Mutating a nanobody against an integron cassette protein

The surface in question belongs to a bacterial integron cassette protein and is made of beta strands, the loops beside them and short helical stretches. It mixes aromatic, aliphatic and charged side chains. The binder is a nanobody, a single antibody domain with the binding loops CDR1, CDR2 and CDR3.

Target sequence: MKSSKPGEATSVSVENITPFGIWLYVKDKEYFLNYKDYPYFKDQTLNAIQNVQLLHGFHLYWPELDVDLEIDNLENPEKYPLKYNKQ

Starting nanobody: QVQLVESGGGLVQAGDSLTLSCAASGRSISDYDTGWFRQHPGKEREFVASIRRVLGRIYYADSVKGRFTISRDDVKNMVYLQMNSLKPEDTAVYYCAARGYGQGALDVDDVDYWGQGTQVTVSS

Structures and outcomes alike are computed, so each verdict is a prediction with no assay behind it. Residues are numbered sequentially along each chain, without an antibody numbering scheme. All mutations are in the nanobody, and each variant is built on and compared with the template, the best design so far. The first template is the starting nanobody, which has no reliable predicted position on the target.

1. R52K in CDR2 and Y101K in CDR3 replace an arginine and a tyrosine whose contacts are unknown. Might this variant be expected to bind more poorly? Yes, poorer binding is expected. It also lacks a reliable placement, so no contacts explain the decline, and neither lysine can be singled out.

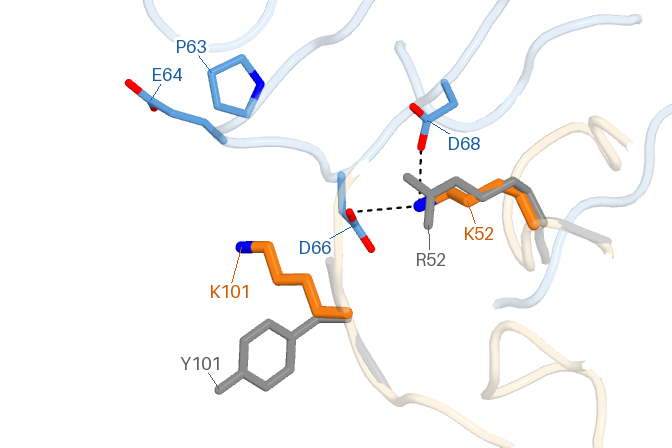
R52K and Y101K near target Pro63, Glu64, Asp66 and Asp68, with the old binder overlaid on the new pose, old side chains gray, new ones orange and target residues blue. Throughout, dashed lines are the polar contacts of just the one model drawn; the text counts only contacts that most of the models share.

2. R52Y and V54Q, both in CDR2, alter residues with no established partners. Do they strengthen, weaken or preserve predicted binding? They weaken it, by this estimate. The variant gives up a positive charge and a small hydrophobic group, but its position is too uncertain to show which matters.

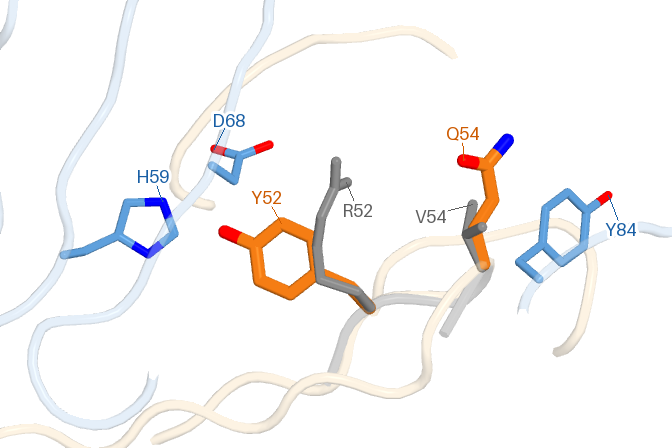
R52Y and V54Q near target His59, Asp68 and Tyr84, with the old binder overlaid on the new pose.

3. Y101R and Q103H change the middle of CDR3, whose contacts are likewise unknown. Is this version predicted to be a better binder than the template? No, it is a poorer one in the model, and it finds no settled position. Both variants with a positive charge at 101 fare worse, though each carries a second mutation.

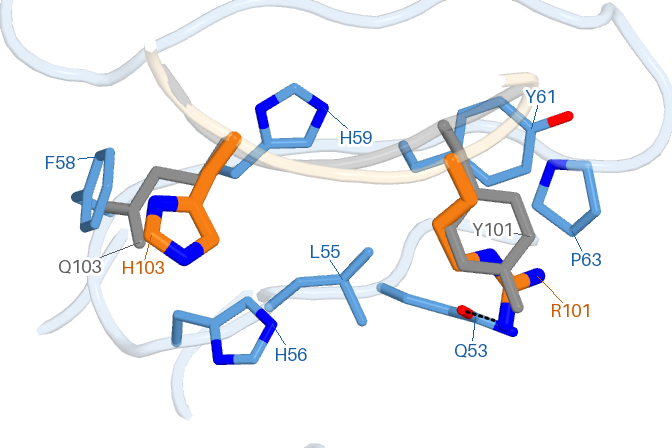
Y101R and Q103H near target Leu55, Phe58, His59 and Tyr61, with the old binder overlaid on the new pose.

4. Q103H alone exchanges the flexible amide of Gln103, which has no known partner, for an imidazole ring. Does it compromise predicted binding? Yes, it does. Histidine is therefore unfavorable here without any change at 101, although the uncertain structure offers no reason.

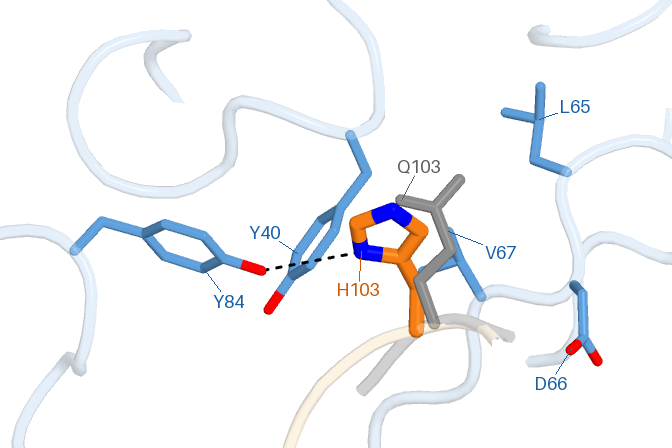
Q103H with target Tyr40, Leu65, Asp66, Val67 and Tyr84.

5. R52Y alone puts a neutral aromatic ring in place of Arg52, whose contacts are still undefined. Is the prediction better, worse or a tie? Worse, and again without a dependable placement. The arginine's charge or reach may be useful, since losing this residue is enough to do harm. The starting nanobody remains the template.

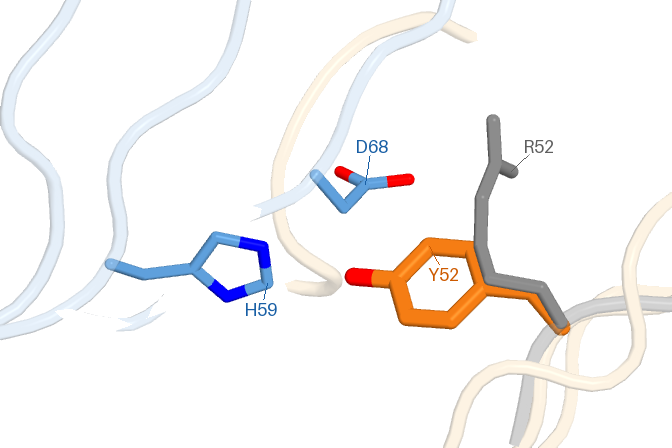
R52Y near target His59 and Asp68, with the old binder overlaid on the new pose.

6. Y59K in CDR2 and G100N in CDR3 replace a tyrosine and a glycine, neither with assigned contacts. Is predicted binding stronger or weaker? Stronger, and the nanobody now has a credible position on the target. Asn100 rests against target Tyr80, while Lys59 has no consistent partner. The new side chain at 100 may help seat CDR3, but the pair does not separate the two effects. Both mutations enter the template.

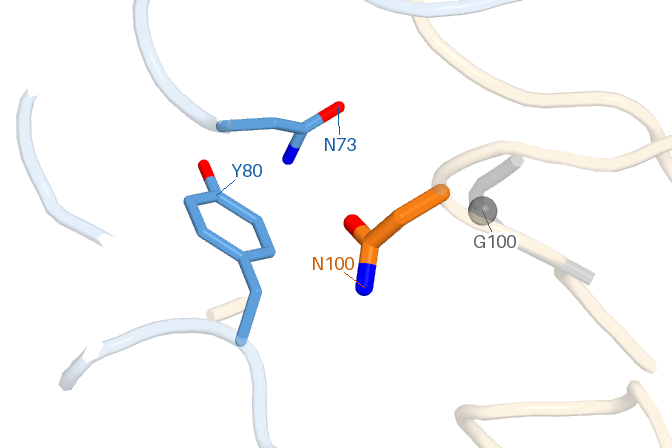
G100N with target Asn73 and Tyr80.

7. V54F, K59Y and G102A come together. In the template, Val54 lies against target Leu55, Lys59 has no regular contact, and Gly102 forms a backbone-to-backbone hydrogen bond with target Asp68. Might this variant be expected to bind more poorly? Yes, far more poorly, and the placement becomes unreliable. A bulky ring at 54 or a methyl group beside the backbone bond at 102 could crowd the interface, but no mutation is isolated.

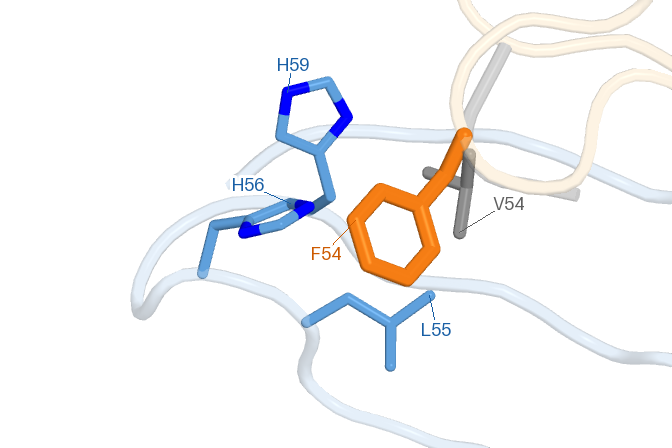
V54F near target Leu55, His56 and His59, with the variant overlaid on the template's pose.

8. Y101L and G102R alter neighbors in CDR3. Tyr101 packs against target Leu69, Asn73 and Lys83, with a backbone hydrogen bond to that lysine, and Gly102 pairs with the backbone of target Asp68. Do they strengthen, weaken or preserve predicted binding? They weaken it greatly, by this estimate, leaving no trustworthy pose. Leucine may fill less of the ring's space, and arginine may not fit where the backbones meet.

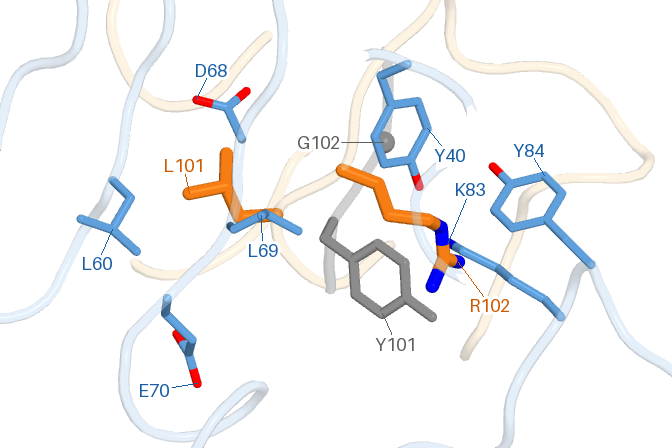
Y101L and G102R near target Tyr40, Asp68, Leu69, Lys83 and Tyr84, with the variant overlaid on the template's pose.

9. R27K changes a CDR1 arginine that forms a salt bridge with target Glu70, and G102V changes the glycine bonded to target Asp68. Is this version predicted to be a better binder? No, it is a much poorer one in the model, with no secure placement. Lysine keeps the charge at 27, so the branched valine is the likelier culprit, though that is an inference.

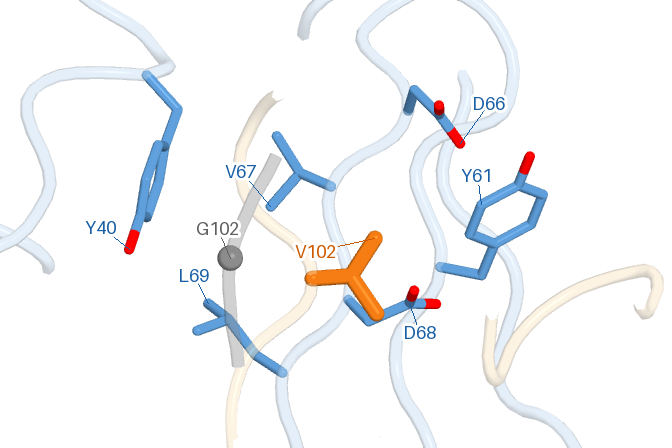
G102V near target Tyr40, Val67, Asp68 and Leu69, with the variant overlaid on the template's pose.

10. G102D is the only mutation, at the glycine whose backbone pairs with that of target Asp68. Does it compromise predicted binding? Yes, and the nanobody loses its defined position. Repulsion from target Asp68 could contribute, but variants with neutral or positive residues here also suffer. The simplest shared explanation is that this close approach needs glycine's small size or backbone flexibility.

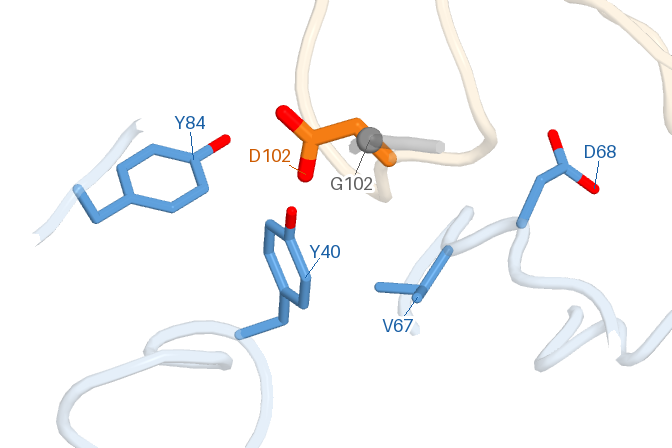
G102D near target Tyr40, Val67, Asp68 and Tyr84, with the variant overlaid on the template's pose.

11. L55R, K59Y and Y101F are combined. The binder's Leu55 leans on target Tyr61, Lys59 has no stable partner, and Tyr101 contacts target Leu69, Asn73 and Lys83. Is the prediction better, worse or a tie? Better. Arg55 keeps the packing on target Tyr61 and hydrogen-bonds to target Gln53, while the restored Tyr59 hydrogen-bonds to target Asp66. Phe101 sits against target Asp68, Leu69, Asn73 and Tyr80, suggesting that the ring can manage without its hydroxyl. The binder's Val54 moves from target Leu55 to Asp68, with which Gly102 gains further backbone hydrogen bonding. The added polar contacts may explain the gain, but the credit belongs to the set, and all three mutations are carried forward.

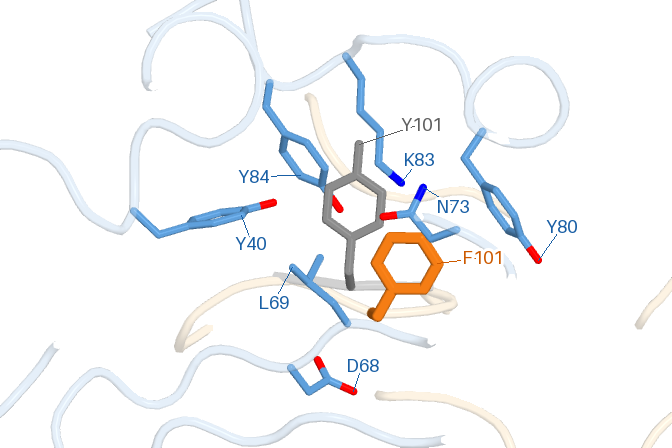
Y101F with target Asp68, Leu69, Asn73, Tyr80 and Lys83.

12. G102T and D112Y both fall in CDR3, where Gly102 bonds through its backbone to target Asp68 and Asp112 forms a salt bridge with target Lys83. Is predicted binding stronger or weaker? Much weaker, with no convincing placement. Threonine probably crowds the backbone pairing and tyrosine cannot make the salt bridge, so either could be responsible.

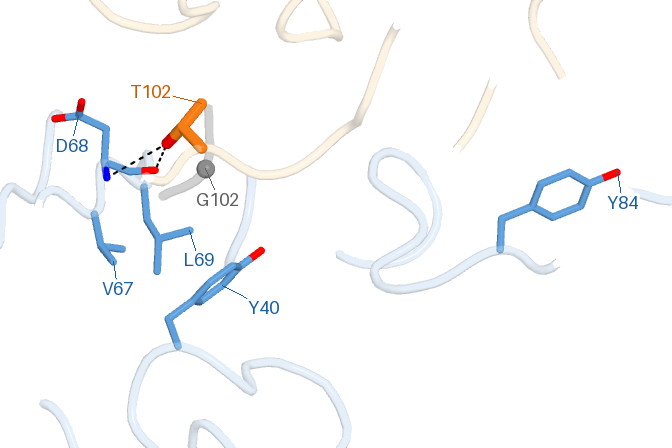
G102T with target Tyr40, Val67, Asp68 and Leu69.

13. V54I adds one carbon to a CDR2 valine nestled against target Tyr61 and Asp68. Might this variant be expected to bind more poorly? Yes, poorer binding is expected. Ile54 keeps both partners and also reaches target His59, so the contacts do not explain the loss. Space may be tight here, which would fit the earlier variants with larger residues at 54.

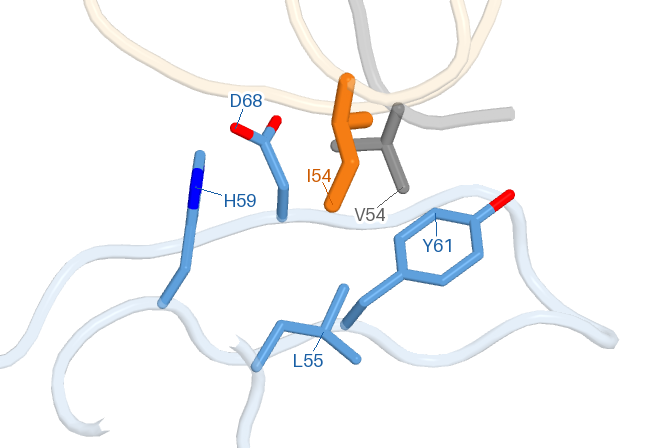
V54I with target Leu55, His59, Tyr61 and Asp68.

14. N100D turns an amide into a similarly sized carboxylate at a CDR3 position that now only grazes target Asp68. Does it strengthen, weaken or preserve predicted binding? It strengthens it greatly, by this estimate. Asp100 packs against target Tyr80 and Lys83, and its negative charge plausibly suits the lysine, although no salt bridge is evident. CDR2 adjusts too: Arg52 packs on target Asp68, Arg55 hydrogen-bonds to target Tyr61, Val54 trades target Tyr61 for His59, and Arg53 leaves that histidine. The binder's Asp33 also no longer sits close to the like charge of target Asp68. N100D joins the template.

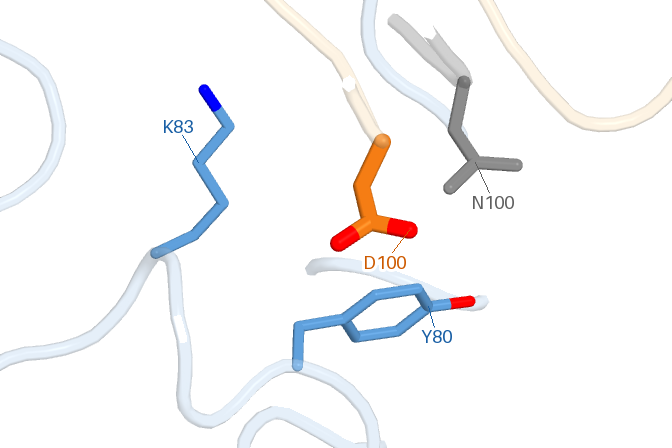
N100D with target Tyr80 and Lys83.

15. R53K and R57K shorten two CDR2 arginines, which form salt bridges with target Glu70 and Asp66, respectively. Is this version predicted to be a better binder? Yes, it is the better binder in the model. Lys53 keeps the bridge to target Glu70, whereas Lys57 only brushes target Asp66. Val54 gains packing on target Phe58 and Arg55 on target Leu55, while Phe101 loses touch with target Tyr80. Slimmer side chains may let CDR2 settle against the strands, though neither mutation is tested alone. Both are kept.

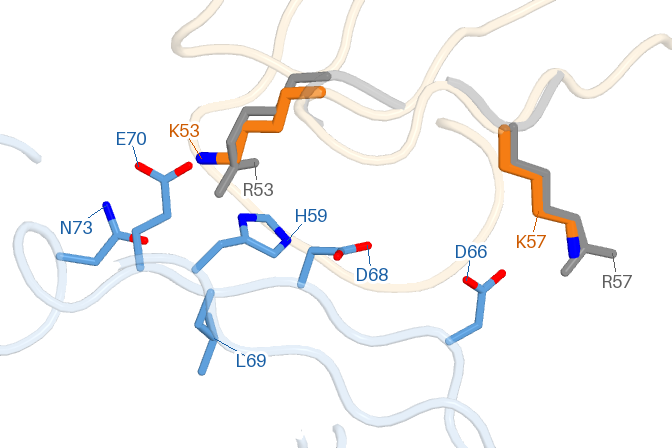
R53K and R57K with target His59, Asp66, Asp68 and Glu70.

16. D109E lengthens an acidic CDR3 residue that makes no lasting contact with the target. Does it compromise predicted binding? No, it roughly matches the template, which stays unchanged. Glu109 finds no partner either, as might be expected for a position outside the interface.

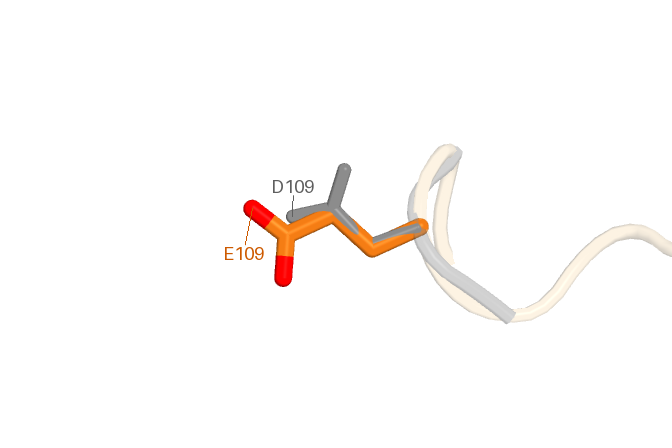
D109E, with no target residue close enough to be drawn.

17. R55M, G102F and Q103V span CDR2 and CDR3. Arg55 packs on target Leu55 and Tyr61, hydrogen-bonds to that tyrosine and forms salt bridges with target Asp66 and Asp68. Gly102 pairs with the backbone of target Asp68, while Gln103 lies against target Tyr40 and Val67 and hydrogen-bonds to the backbone of target Leu65. Is the prediction better, worse or a tie? Far worse, and the pose is no longer dependable. Methionine lacks the charge, valine lacks the amide, and phenylalanine probably cannot fit in glycine's place. Their separate shares are unknown.

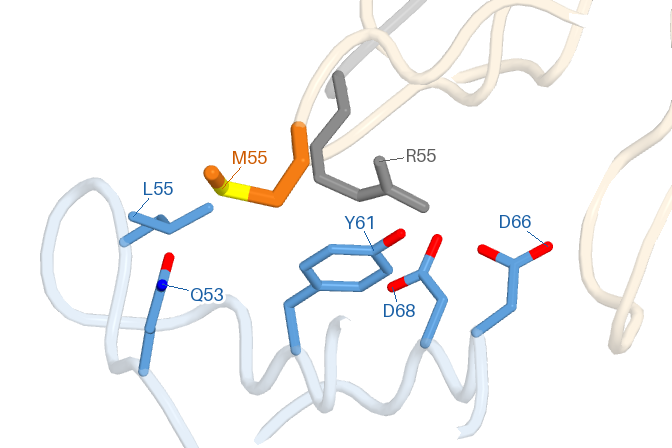
R55M with target Gln53, Leu55, Tyr61, Asp66 and Asp68.

18. K57N and D109S remove opposite charges: Lys57 makes only glancing contact with target Asp66, and Asp109 has no regular partner. Is predicted binding stronger or weaker? Neither; it is about equal, and the template is retained. Asn57 and Ser109 make no consistent contact with the target, suggesting that neither charge contributes much.

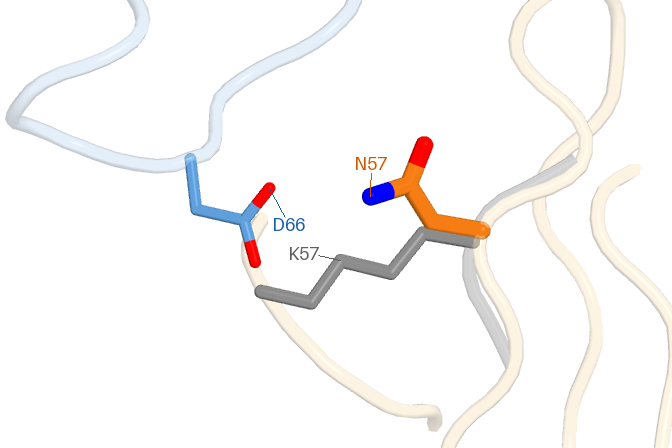
K57N with target Asp66.

19. R55L returns position 55 to its starting residue, replacing the arginine that packs on target Leu55 and Tyr61 and bonds to target Tyr61, Asp66 and Asp68. Might this variant be expected to bind more poorly? Yes, poorer binding is expected. Leucine keeps only the packing on target Tyr61. Val54 also loses target Phe58, and the binder's Asp33 again comes close to target Asp68. This lone mutation supports the value of Arg55, probably because it combines packing with a charge that complements the target's aspartates.

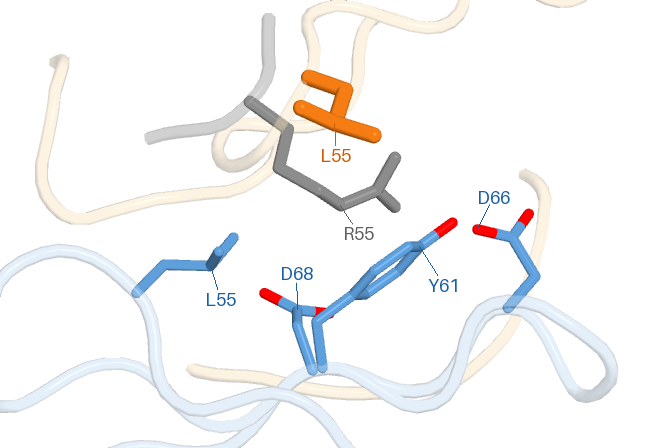
R55L with target Leu55, Tyr61, Asp66 and Asp68.

The best design overall is variant 15, which differs from the start by R53K, L55R, R57K, G100D and Y101F. It is predicted to bind far better than the starting nanobody, and its interface is modelled with confidence.

Final nanobody: QVQLVESGGGLVQAGDSLTLSCAASGRSISDYDTGWFRQHPGKEREFVASIRKVRGKIYYADSVKGRFTISRDDVKNMVYLQMNSLKPEDTAVYYCAARDFGQGALDVDDVDYWGQGTQVTVSS

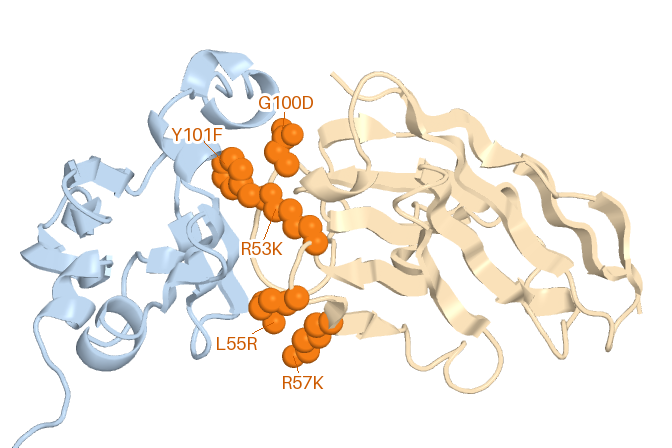
The whole final complex, with the target pale blue, the binder pale orange and side chains that differ from the start shown as orange spheres.

Against this target, the predictions favor a positively charged CDR2 facing the acidic strand. The binder's Arg52 and Arg55 form salt bridges with target Asp66 and Asp68, Lys53 pairs with target Glu70, and Tyr59 hydrogen-bonds to target Asp66. Position 54 suits a compact valine against target Phe58 and His59.

In CDR3, the predictions favor glycine at 102, which pairs with the backbone of target Asp68 as Gly104 does with target Asp66. Between them, Gln103 packs on target Tyr40 and Val67 and bonds to the backbone of target Leu65. An aromatic ring at 101 fits among target Tyr38, Leu69, Asn73, Lys83 and Tyr84. Acidic residues suit the surroundings of target Lys83: Asp100 packs against it, Asp112 forms a salt bridge with it and Asp110 makes a backbone hydrogen bond to it, while Tyr113 rests on neighboring target Leu82.

Positions 57 and 109 appear tolerant of the substitutions tried. The predictions argue against removing the positive charge at 52 or 55, enlarging 54, placing histidine at 103 and, most consistently, adding a side chain at 102.